The target is a DUF3024 domain-containing protein from Gammaproteobacteria.

Target sequence: MTVSKLEEMSDRIELAHQRVQKDFQDINPVVGLSRKMRDIGYDVDVIMIDCHSTKRRIILLLHDDSPNTVRYQFAFLDKDPGDQYEDISHQELSEQMLYDWMVSYFSKTNL

Starting nanobody, numbered sequentially along the chain: QVQLQESGGGLVQAGGSLRLSCAASGNSTLSYIMGWYRQAPGKEREFVAAIYSGGKPVYADSVKGRFTISRDNAKNTVYLQMNSLKPEDTAVYYCASIITDYWGQGTQVTVSS

Co-folded model of the target and the binder:
Amino acid sequence: MTVSKLEEMSDRIELAHQRVQKDFQDINPVVGLSRKMRDIGYDVDVIMIDCHSTKRRIILLLHDDSPNTVRYQFAFLDKDPGDQYEDISHQELSEQMLYDWMVSYFSKTNL
Amino acid sequence: QVQLQESGGGLVQAGGSLRLSCAASGNSTLSYIMGWYRQAPGKEREFVAAIYSGGKPVYADSVKGRFTISRDNAKNTVYLQMNSLKPEDTAVYYCASIITDYWGQGTQVTVSS
């Protein structure tokens, strides 16, 4: 039985999120899925991981026509993110890598 | 903070044309997916058109064939060319950064019969 690319990524994010909250009590990101692109006719899922204390956001785009690639951007909550997305293999974007991204990008010590 | 400023609205007779512009100001660039929504008095805001940074457009059925969205990334501007306008196109038109729900202040388009 094959789980969707969205389900796989959501599961990895949830596991990474739980680890971040256990390891860093001051990093409490909120994860959300947007259906808006599908509503307007684009075949794209959008995941946003928001850190309100640092006003930083990680955006993941999962395009149906490129299922083995995730587009991502390290962005801000209070700024329009622009169009500079980077690509990574869906398989390569592991739970551990998501954990490392959240710790690095949402940590005030890396400013 | 990003500011989106719409312009180009006005009064036009049915069958006429208008071109709307939306400029991103400050140190901001256009987002990956930009779009236009509209809201007529007493109605819910509705989707009109969207465009990727790479230029792939999507249109609401009610405007296909009449409206054309385009973007100029060098000028940080999105355009909506509106042809064959009808009275039912009368609305406030809003530019948006669609992924993050960031909106401009709107420009009025009024189409008289």

All structures and outcomes here are predictions from a structural model, plausible but not verified by measurement.

Problem: Say whether p.Ile98Arg, in the binder's CDR3, is predicted to hurt or help binding.

Solution: It hurts badly, so the starting design remains the reference, the best design so far. Ile98 rests against target Lys36, Met37 and Ile40, and its backbone hydrogen-bonds to Lys36. With arginine, the model cannot place the binder reliably. A positive charge probably suits neither the greasy patch nor the neighbouring lysine.

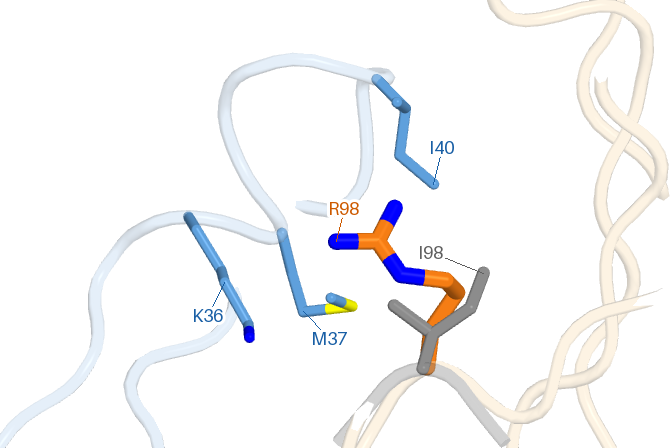
The p.Ile98Arg swap by target Lys36, Met37 and Ile40, with the old side chain gray, the new one orange and target residues blue. Here and below, any dashes link polar atoms that lie close in one sampled model; the text follows the consensus of the predictions, so the two can differ.

Problem: If p.Ile99Tyr went into CDR3, would the modelled complex be more or less stable?

Solution: Less stable. Ile99 lies against target Met37, whereas the tyrosine variant has no dependable pose. The ring may be too bulky or its hydroxyl too polar for this spot.

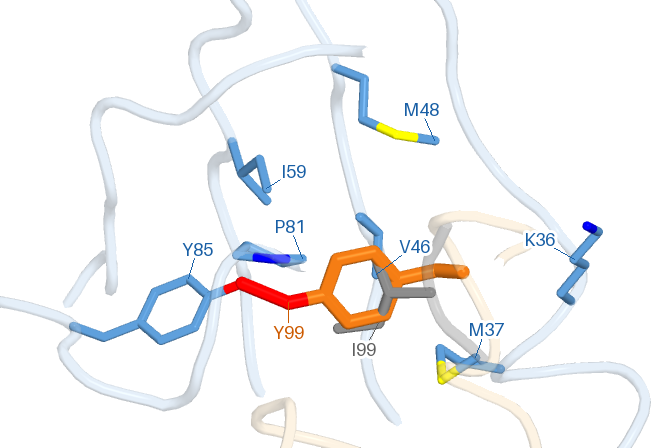
The p.Ile99Tyr swap near target Met37, Val46, Met48 and Ile59.

Problem: True or false: relative to the reference, p.Leu30Phe/p.Ser31Glu in CDR1 is predicted to favor binding.

Solution: False; it is predicted to disfavor binding. Both original residues only graze the target's Asp80–Asp83 loop. Phe30 gains a backbone hydrogen bond with Asp83, and Glu31 meets Pro81 but sits close to the like charge of Asp80. Binder Tyr32 and Ser53 lose contacts with Asp83. Repulsion is a plausible cause, though neither swap is tested alone.

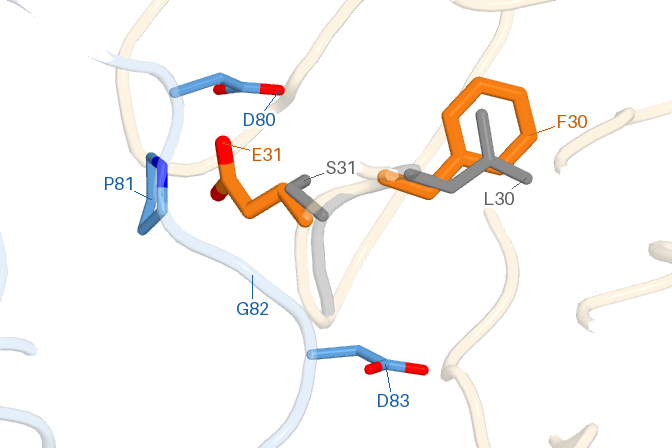
The p.Leu30Phe/p.Ser31Glu swaps beside target Asp80 to Asp83.

Problem: What verdict would you give p.Leu30Ile/p.Tyr52Val, in CDR1 and CDR2, for binding?

Solution: Neutral; predicted binding is about flat, and the reference stands. Ile30 is as peripheral as leucine. Val52 keeps the tyrosine's contact with target Tyr42 but gives up His63, so the ring appears dispensable in this setting.

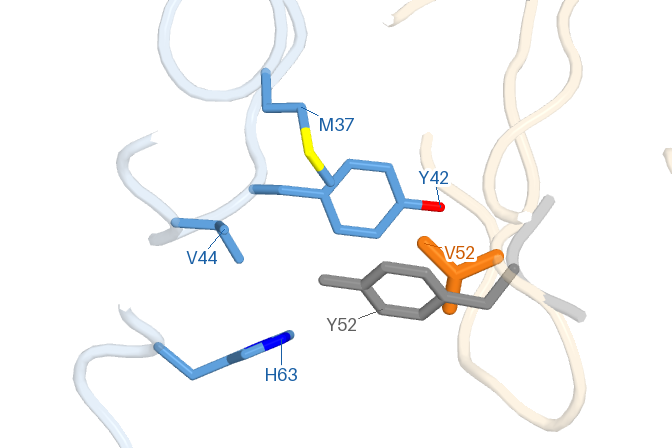
The p.Tyr52Val swap near target Tyr42 and His63.

Problem: Does predicted binding survive p.Ser31Gly/p.Ile98Leu, in CDR1 and CDR3, intact?

Solution: Yes, and it improves; this pair becomes the reference. Gly31, like serine, just brushes the acidic loop. Leu98 keeps target Met37 while letting go of Lys36 and Ile40. Elsewhere, binder Arg71 gains a salt bridge to target Asp83, and binder Tyr102 settles against Asp80. These indirect gains may explain the result, but neither swap can claim them alone.

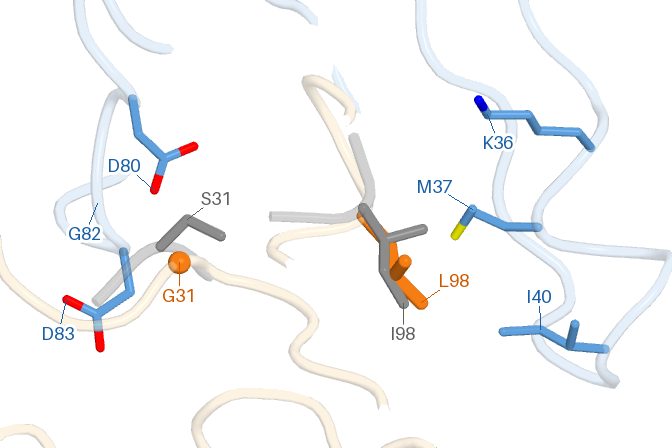
The p.Ser31Gly/p.Ile98Leu swaps with target Met37, Ile40, Asp80 and Asp83.

Problem: Could you assess whether p.Ala50Pro/p.Ile99Arg, in CDR2 and CDR3, makes a better or a worse binder?

Solution: A far worse binder, by prediction. In the reference, Ala50 touches target Tyr42 and hydrogen-bonds to it through the backbone, while Ile99 contacts Val46. The variant has no trustworthy pose. Proline restricts the backbone and lacks an amide hydrogen, and arginine brings charge to a hydrophobic site, so either could be responsible.

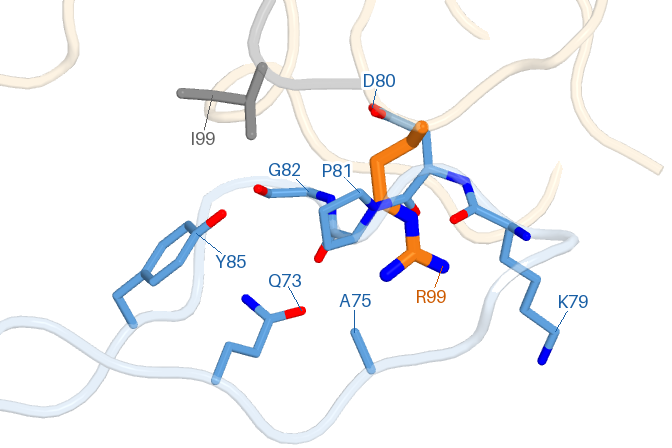
The p.Ile99Arg swap, laid onto the earlier design's pose, near target Asp80, Pro81 and Tyr85.

Problem: Say whether p.Ser97Asn in CDR3 is predicted to hurt or help binding.

Solution: It hurts. Ser97 hydrogen-bonds to target Asp80, and asparagine keeps that bond while adding packing against the same residue. The contacts do not explain the decline.

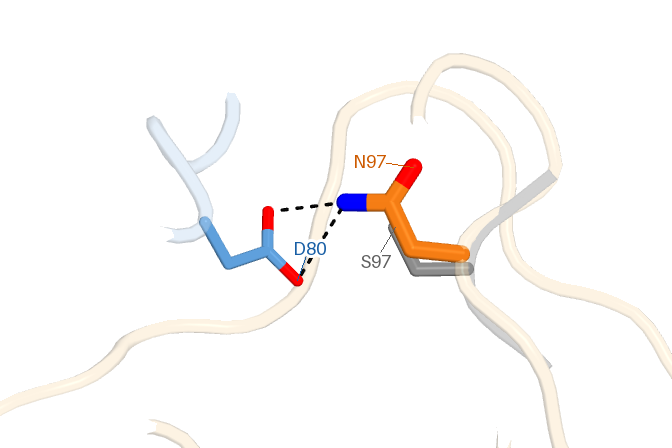
The p.Ser97Asn swap beside target Asp80.

Problem: If p.Tyr52Phe/p.Ser97Arg went into CDR2 and CDR3, would the modelled complex be more or less stable?

Solution: Less stable. Arg97 replaces serine's hydrogen bond to target Asp80 with a salt bridge. Phe52 still touches Tyr42 and adds Ile40, but loses the backbone bond to Tyr42. The whole binder shifts, and its Tyr32 leaves target Leu61. The new salt bridge apparently does not repay the rearrangement.

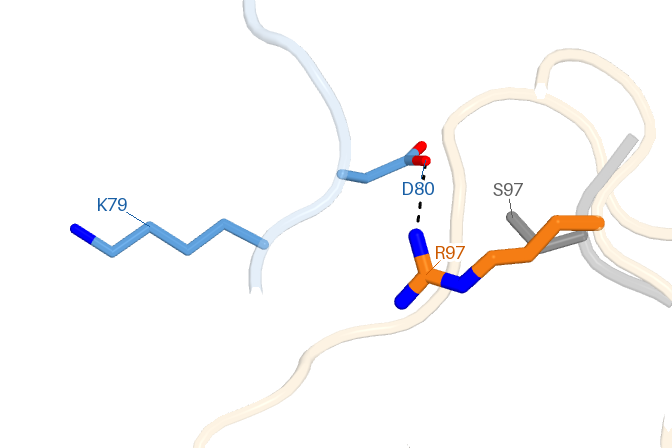
The p.Ser97Arg swap by target Lys79 and Asp80, with the old binder laid onto the new pose.

Problem: True or false: relative to the reference, p.Ile51Phe/p.Leu98Gln in CDR2 and CDR3 is predicted to favor binding.

Solution: False; predicted binding falls sharply. Ile51 supplies a backbone hydrogen bond to target Tyr42, and Leu98 covers Met37. The variant cannot be positioned with confidence. As with arginine, a polar residue at 98 may suit the methionine poorly, although the bulky Phe51 could also be at fault.

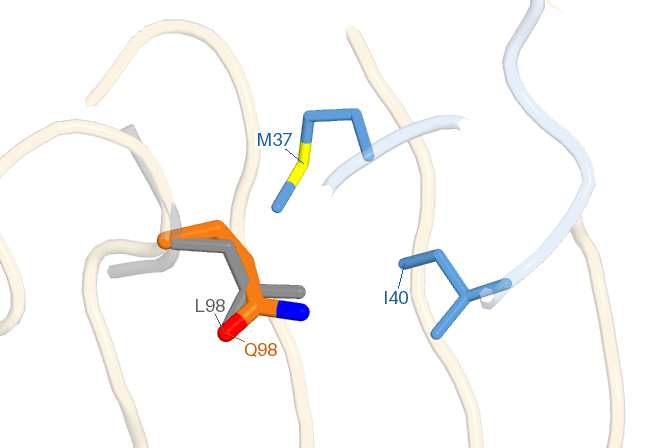
The p.Leu98Gln swap near target Met37 and Ile40.

Problem: What verdict would you give p.Gly31Ala/p.Tyr32Phe, both in CDR1, for binding?

Solution: Unfavorable; predicted binding goes far down. Tyr32 nestles among target Leu61, His63, Arg71, Asp83 and Tyr85, and hydrogen-bonds to His63 and Arg71. Phenylalanine keeps most of the packing but, lacking the hydroxyl, loses both bonds. Binder Ile51 also loses its bond to Tyr42, and binder Arg71 its salt bridge. The hydroxyl is the likelier cause, since Ala31 remains marginal, but the swaps are not separated.

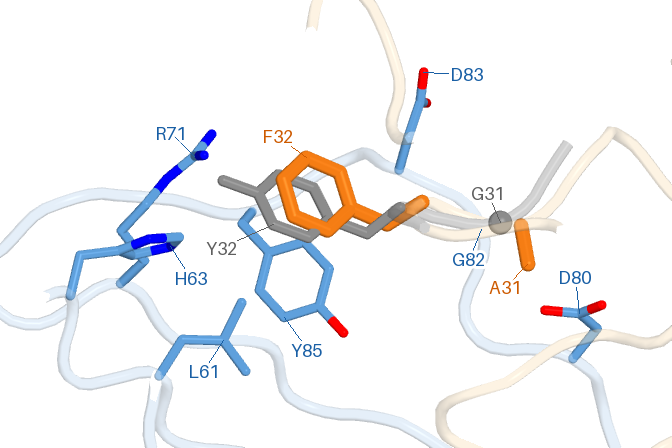
The p.Gly31Ala/p.Tyr32Phe swaps among target Leu61, His63, Arg71, Asp83 and Tyr85.

Problem: Does predicted binding survive p.Ile51Leu/p.Ser53Gly, both in CDR2, intact?

Solution: No, it weakens. Leu51 preserves the backbone bond to target Tyr42, but Gly53 loses serine's contact with Asp83. That loss, or a floppier loop, may account for the result.

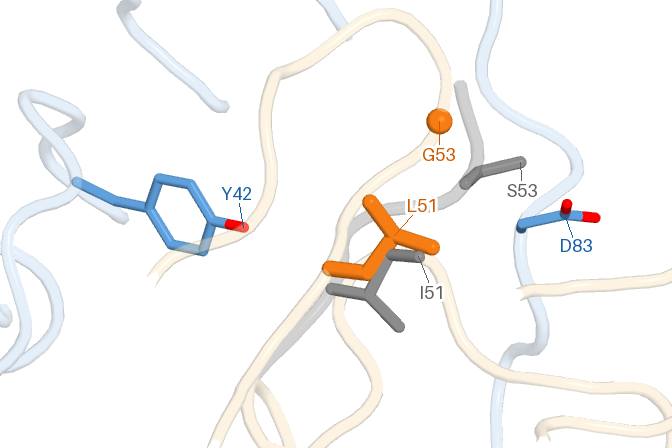
The p.Ile51Leu/p.Ser53Gly swaps with target Tyr42 and Asp83.

Problem: Would you judge that p.Thr29His/p.Gly31Gln in CDR1 makes a better or a worse binder?

Solution: A worse binder, as modelled. The old residues hardly reach the target. His29 gains a backbone hydrogen bond to target Asp80 and Gln31 leans on Pro81, but binder Tyr32 loses Asp83 and binder Tyr102 loses Asp80. As with Glu31, a longer side chain may displace more useful contacts.

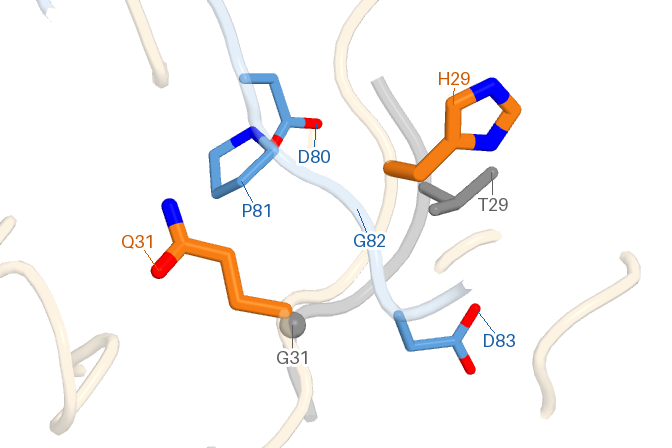
The p.Thr29His/p.Gly31Gln swaps beside target Asp80 to Asp83.

Problem: Say whether p.Thr100Gly in CDR3 is predicted to hurt or help binding.

Solution: It helps, and the swap joins the reference. Thr100 hydrogen-bonds to target Asp80 and touches Pro81, while glycine only skims them. Binder Asp101 even loses its salt bridge to target Lys36, but binder Tyr102 gains a hydrogen bond to the backbone of Asp78. Glycine may let CDR3 settle more comfortably; the contacts alone do not explain the gain.

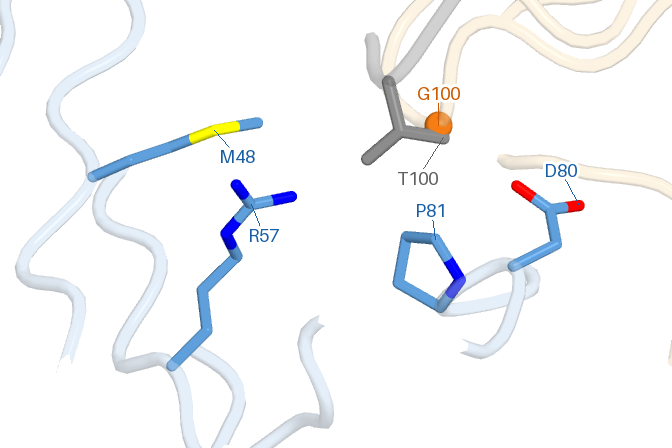
The p.Thr100Gly swap near target Asp80 and Pro81.

Problem: If p.Pro57Glu/p.Ile99Thr went into CDR2 and CDR3, would the modelled complex be more or less stable?

Solution: Less stable. The binder takes a different pose. Glu57 loses proline's faint contact with target Tyr42, and Thr99 touches Met37 where Ile99 now touches Leu61. Threonine may be too small and polar for these hydrophobic neighbours, though removing the proline could matter too.

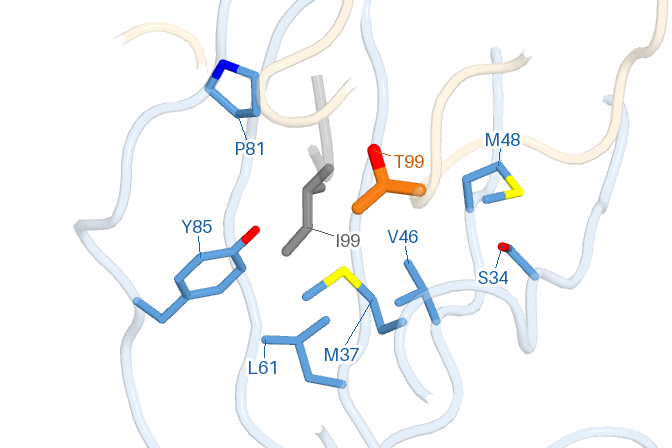
The p.Ile99Thr swap near target Met37, Val46 and Leu61.

Problem: True or false: relative to the reference, p.Tyr102Lys in CDR3 is predicted to favor binding.

Solution: False; it is predicted to disfavor binding. Tyr102 lies along target Lys79 and Asp80 and hydrogen-bonds to the backbone of Asp78 and Lys79. Lysine keeps only the Asp80 contact and forms no salt bridge, despite the acids nearby.

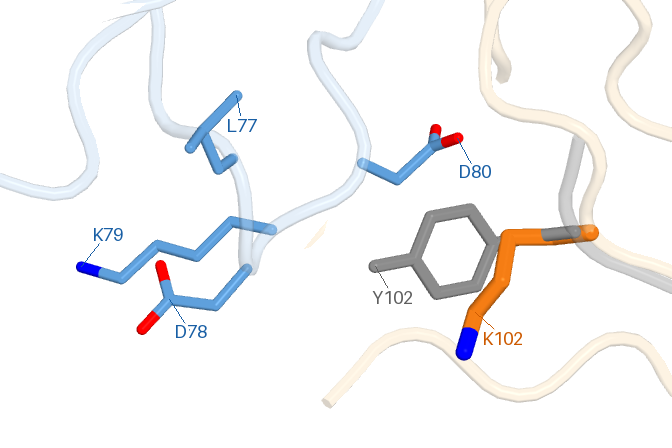
The p.Tyr102Lys swap beside target Leu77 to Asp80.

Problem: What verdict would you give p.Leu30Met/p.Tyr102Leu, in CDR1 and CDR3, for binding?

Solution: Neutral; predicted binding is about flat, and the reference is kept. Met30 stays peripheral, and binder Ser53 regains contact with target Asp83. Leu102, like lysine, retains only Asp80, so losing the tyrosine's hydrogen bonds need not be costly. Leucine may suit the site better than a charged residue, or Met30 may compensate.

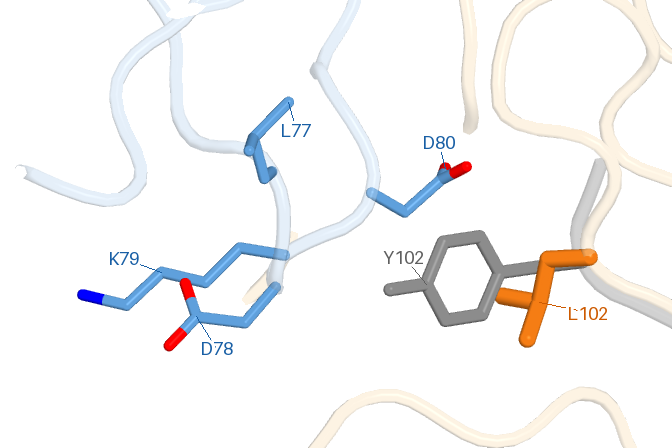
The p.Tyr102Leu swap beside target Leu77 to Asp80.

Problem: Does predicted binding survive p.Tyr52Leu in CDR2 intact?

Solution: No, it weakens greatly. Tyr52 holds target Tyr42 through packing and a backbone hydrogen bond, whereas leucine merely grazes Ile40. The binder shifts, and its Tyr32 loses target Leu61 and the bond to His63. Since valine was tolerated in an earlier design, the cause is probably the disturbed pose more than a strict need for a ring.

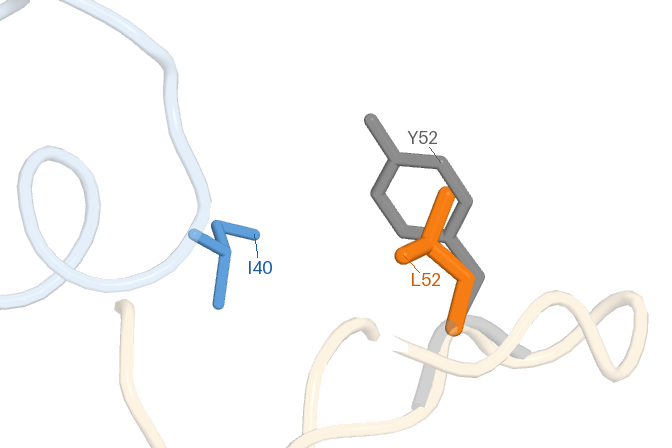
The p.Tyr52Leu swap near target Ile40, with the old binder laid onto the new pose.

Problem: Could you assess whether p.Tyr52Leu/p.Val58Asn in CDR2 makes a better or a worse binder?

Solution: A better binder, by prediction, and both swaps enter the reference. Val58 only packs against target Tyr42. Asn58 keeps that contact and adds hydrogen bonds to the backbone of Gly41 and, through its own backbone, to Tyr42. Leu52 now stays on Tyr42, joined by binder Lys56. Comparison with the previous step credits Asn58 with the rescue, probably because its amide anchors CDR2 to the target's loop.

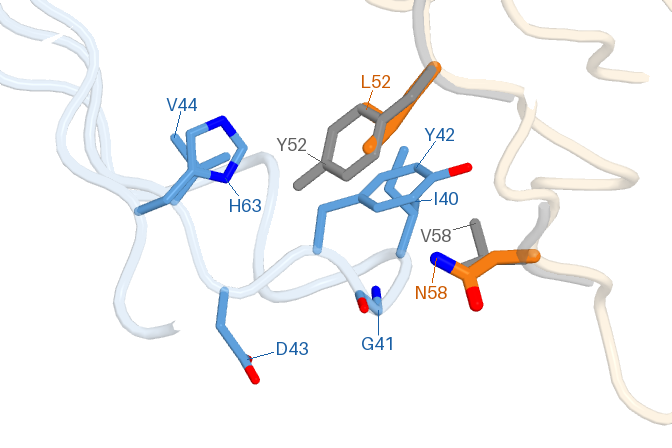
The p.Tyr52Leu/p.Val58Asn swaps by target Ile40, Gly41 and Tyr42.

Problem: Say whether p.Ser28Asp/p.Asn58Val, in CDR1 and CDR2, is predicted to hurt or help binding.

Solution: It hurts badly, and no reliable pose emerges. Ser28 has no lasting contact with the target, while removing Asn58 takes away the amide that bonds to target Gly41. This recreates the poorly performing combination of Leu52 and Val58, which probably explains the drop, though Asp28 may contribute.

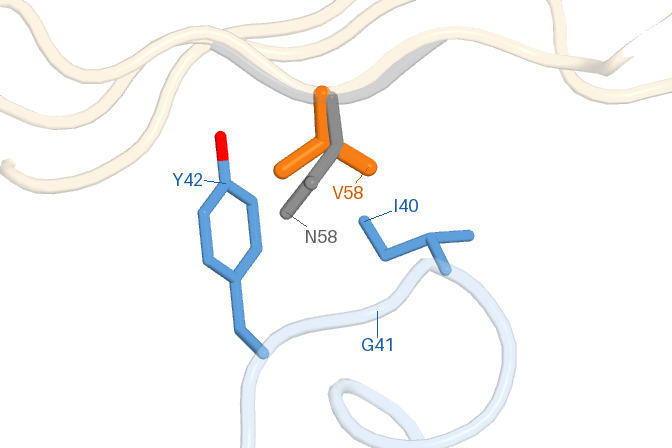
The p.Asn58Val swap, laid onto the earlier design's pose, by target Ile40, Gly41 and Tyr42.

The best design overall carries p.Ser31Gly/p.Tyr52Leu/p.Val58Asn/p.Ile98Leu/p.Thr100Gly. Its interface is modelled with confidence, and it is predicted to bind far better than the start.

Final sequence: QVQLQESGGGLVQAGGSLRLSCAASGNSTLGYIMGWYRQAPGKEREFVAAILSGGKPNYADSVKGRFTISRDNAKNTVYLQMNSLKPEDTAVYYCASLIGDYWGQGTQVTVSS

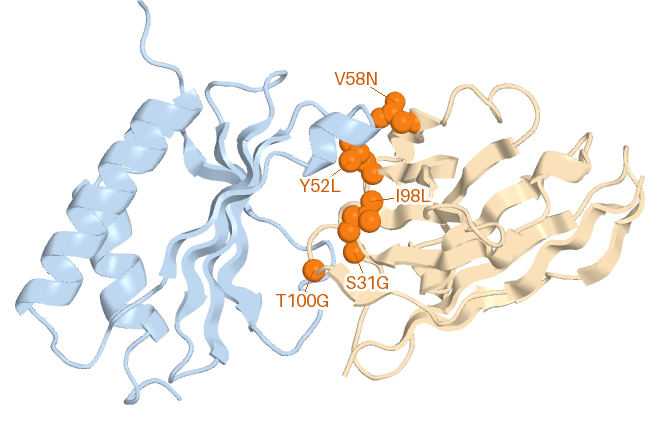
The final complex, with the target pale blue, the binder pale orange and side chains that differ from the start as orange spheres.

The predictions favor a binder that holds three parts of this target. The first is the hydrophobic surface around target Met37, Ile40 and Ile59, met by binder Ile33, Phe47, Leu98 and Ile99. Positions 98 and 99 do best with aliphatic side chains. The second is target Gly41 and Tyr42, held by CDR2 backbone bonds and by Asn58, whose amide appears essential when position 52 is leucine. The third is the acidic Asp78–Asp83 loop and the adjoining pocket. Here binder Tyr32 offers a ring and a hydroxyl to target His63 and Arg71, binder Ser53 and Arg71 engage Asp83, and Ser97 bonds to Asp80.

Beside that loop, the predictions favor small residues: glycine at 31 and 100, and serine at 97. Position 30 seems to accept various aliphatic side chains, and 102 tyrosine or perhaps leucine. They argue against polar or charged residues at 98 and 99, long or acidic ones at 31, losing the hydroxyl at 32, and adding positive charge at 97 or 102 simply because the target's loop is acidic.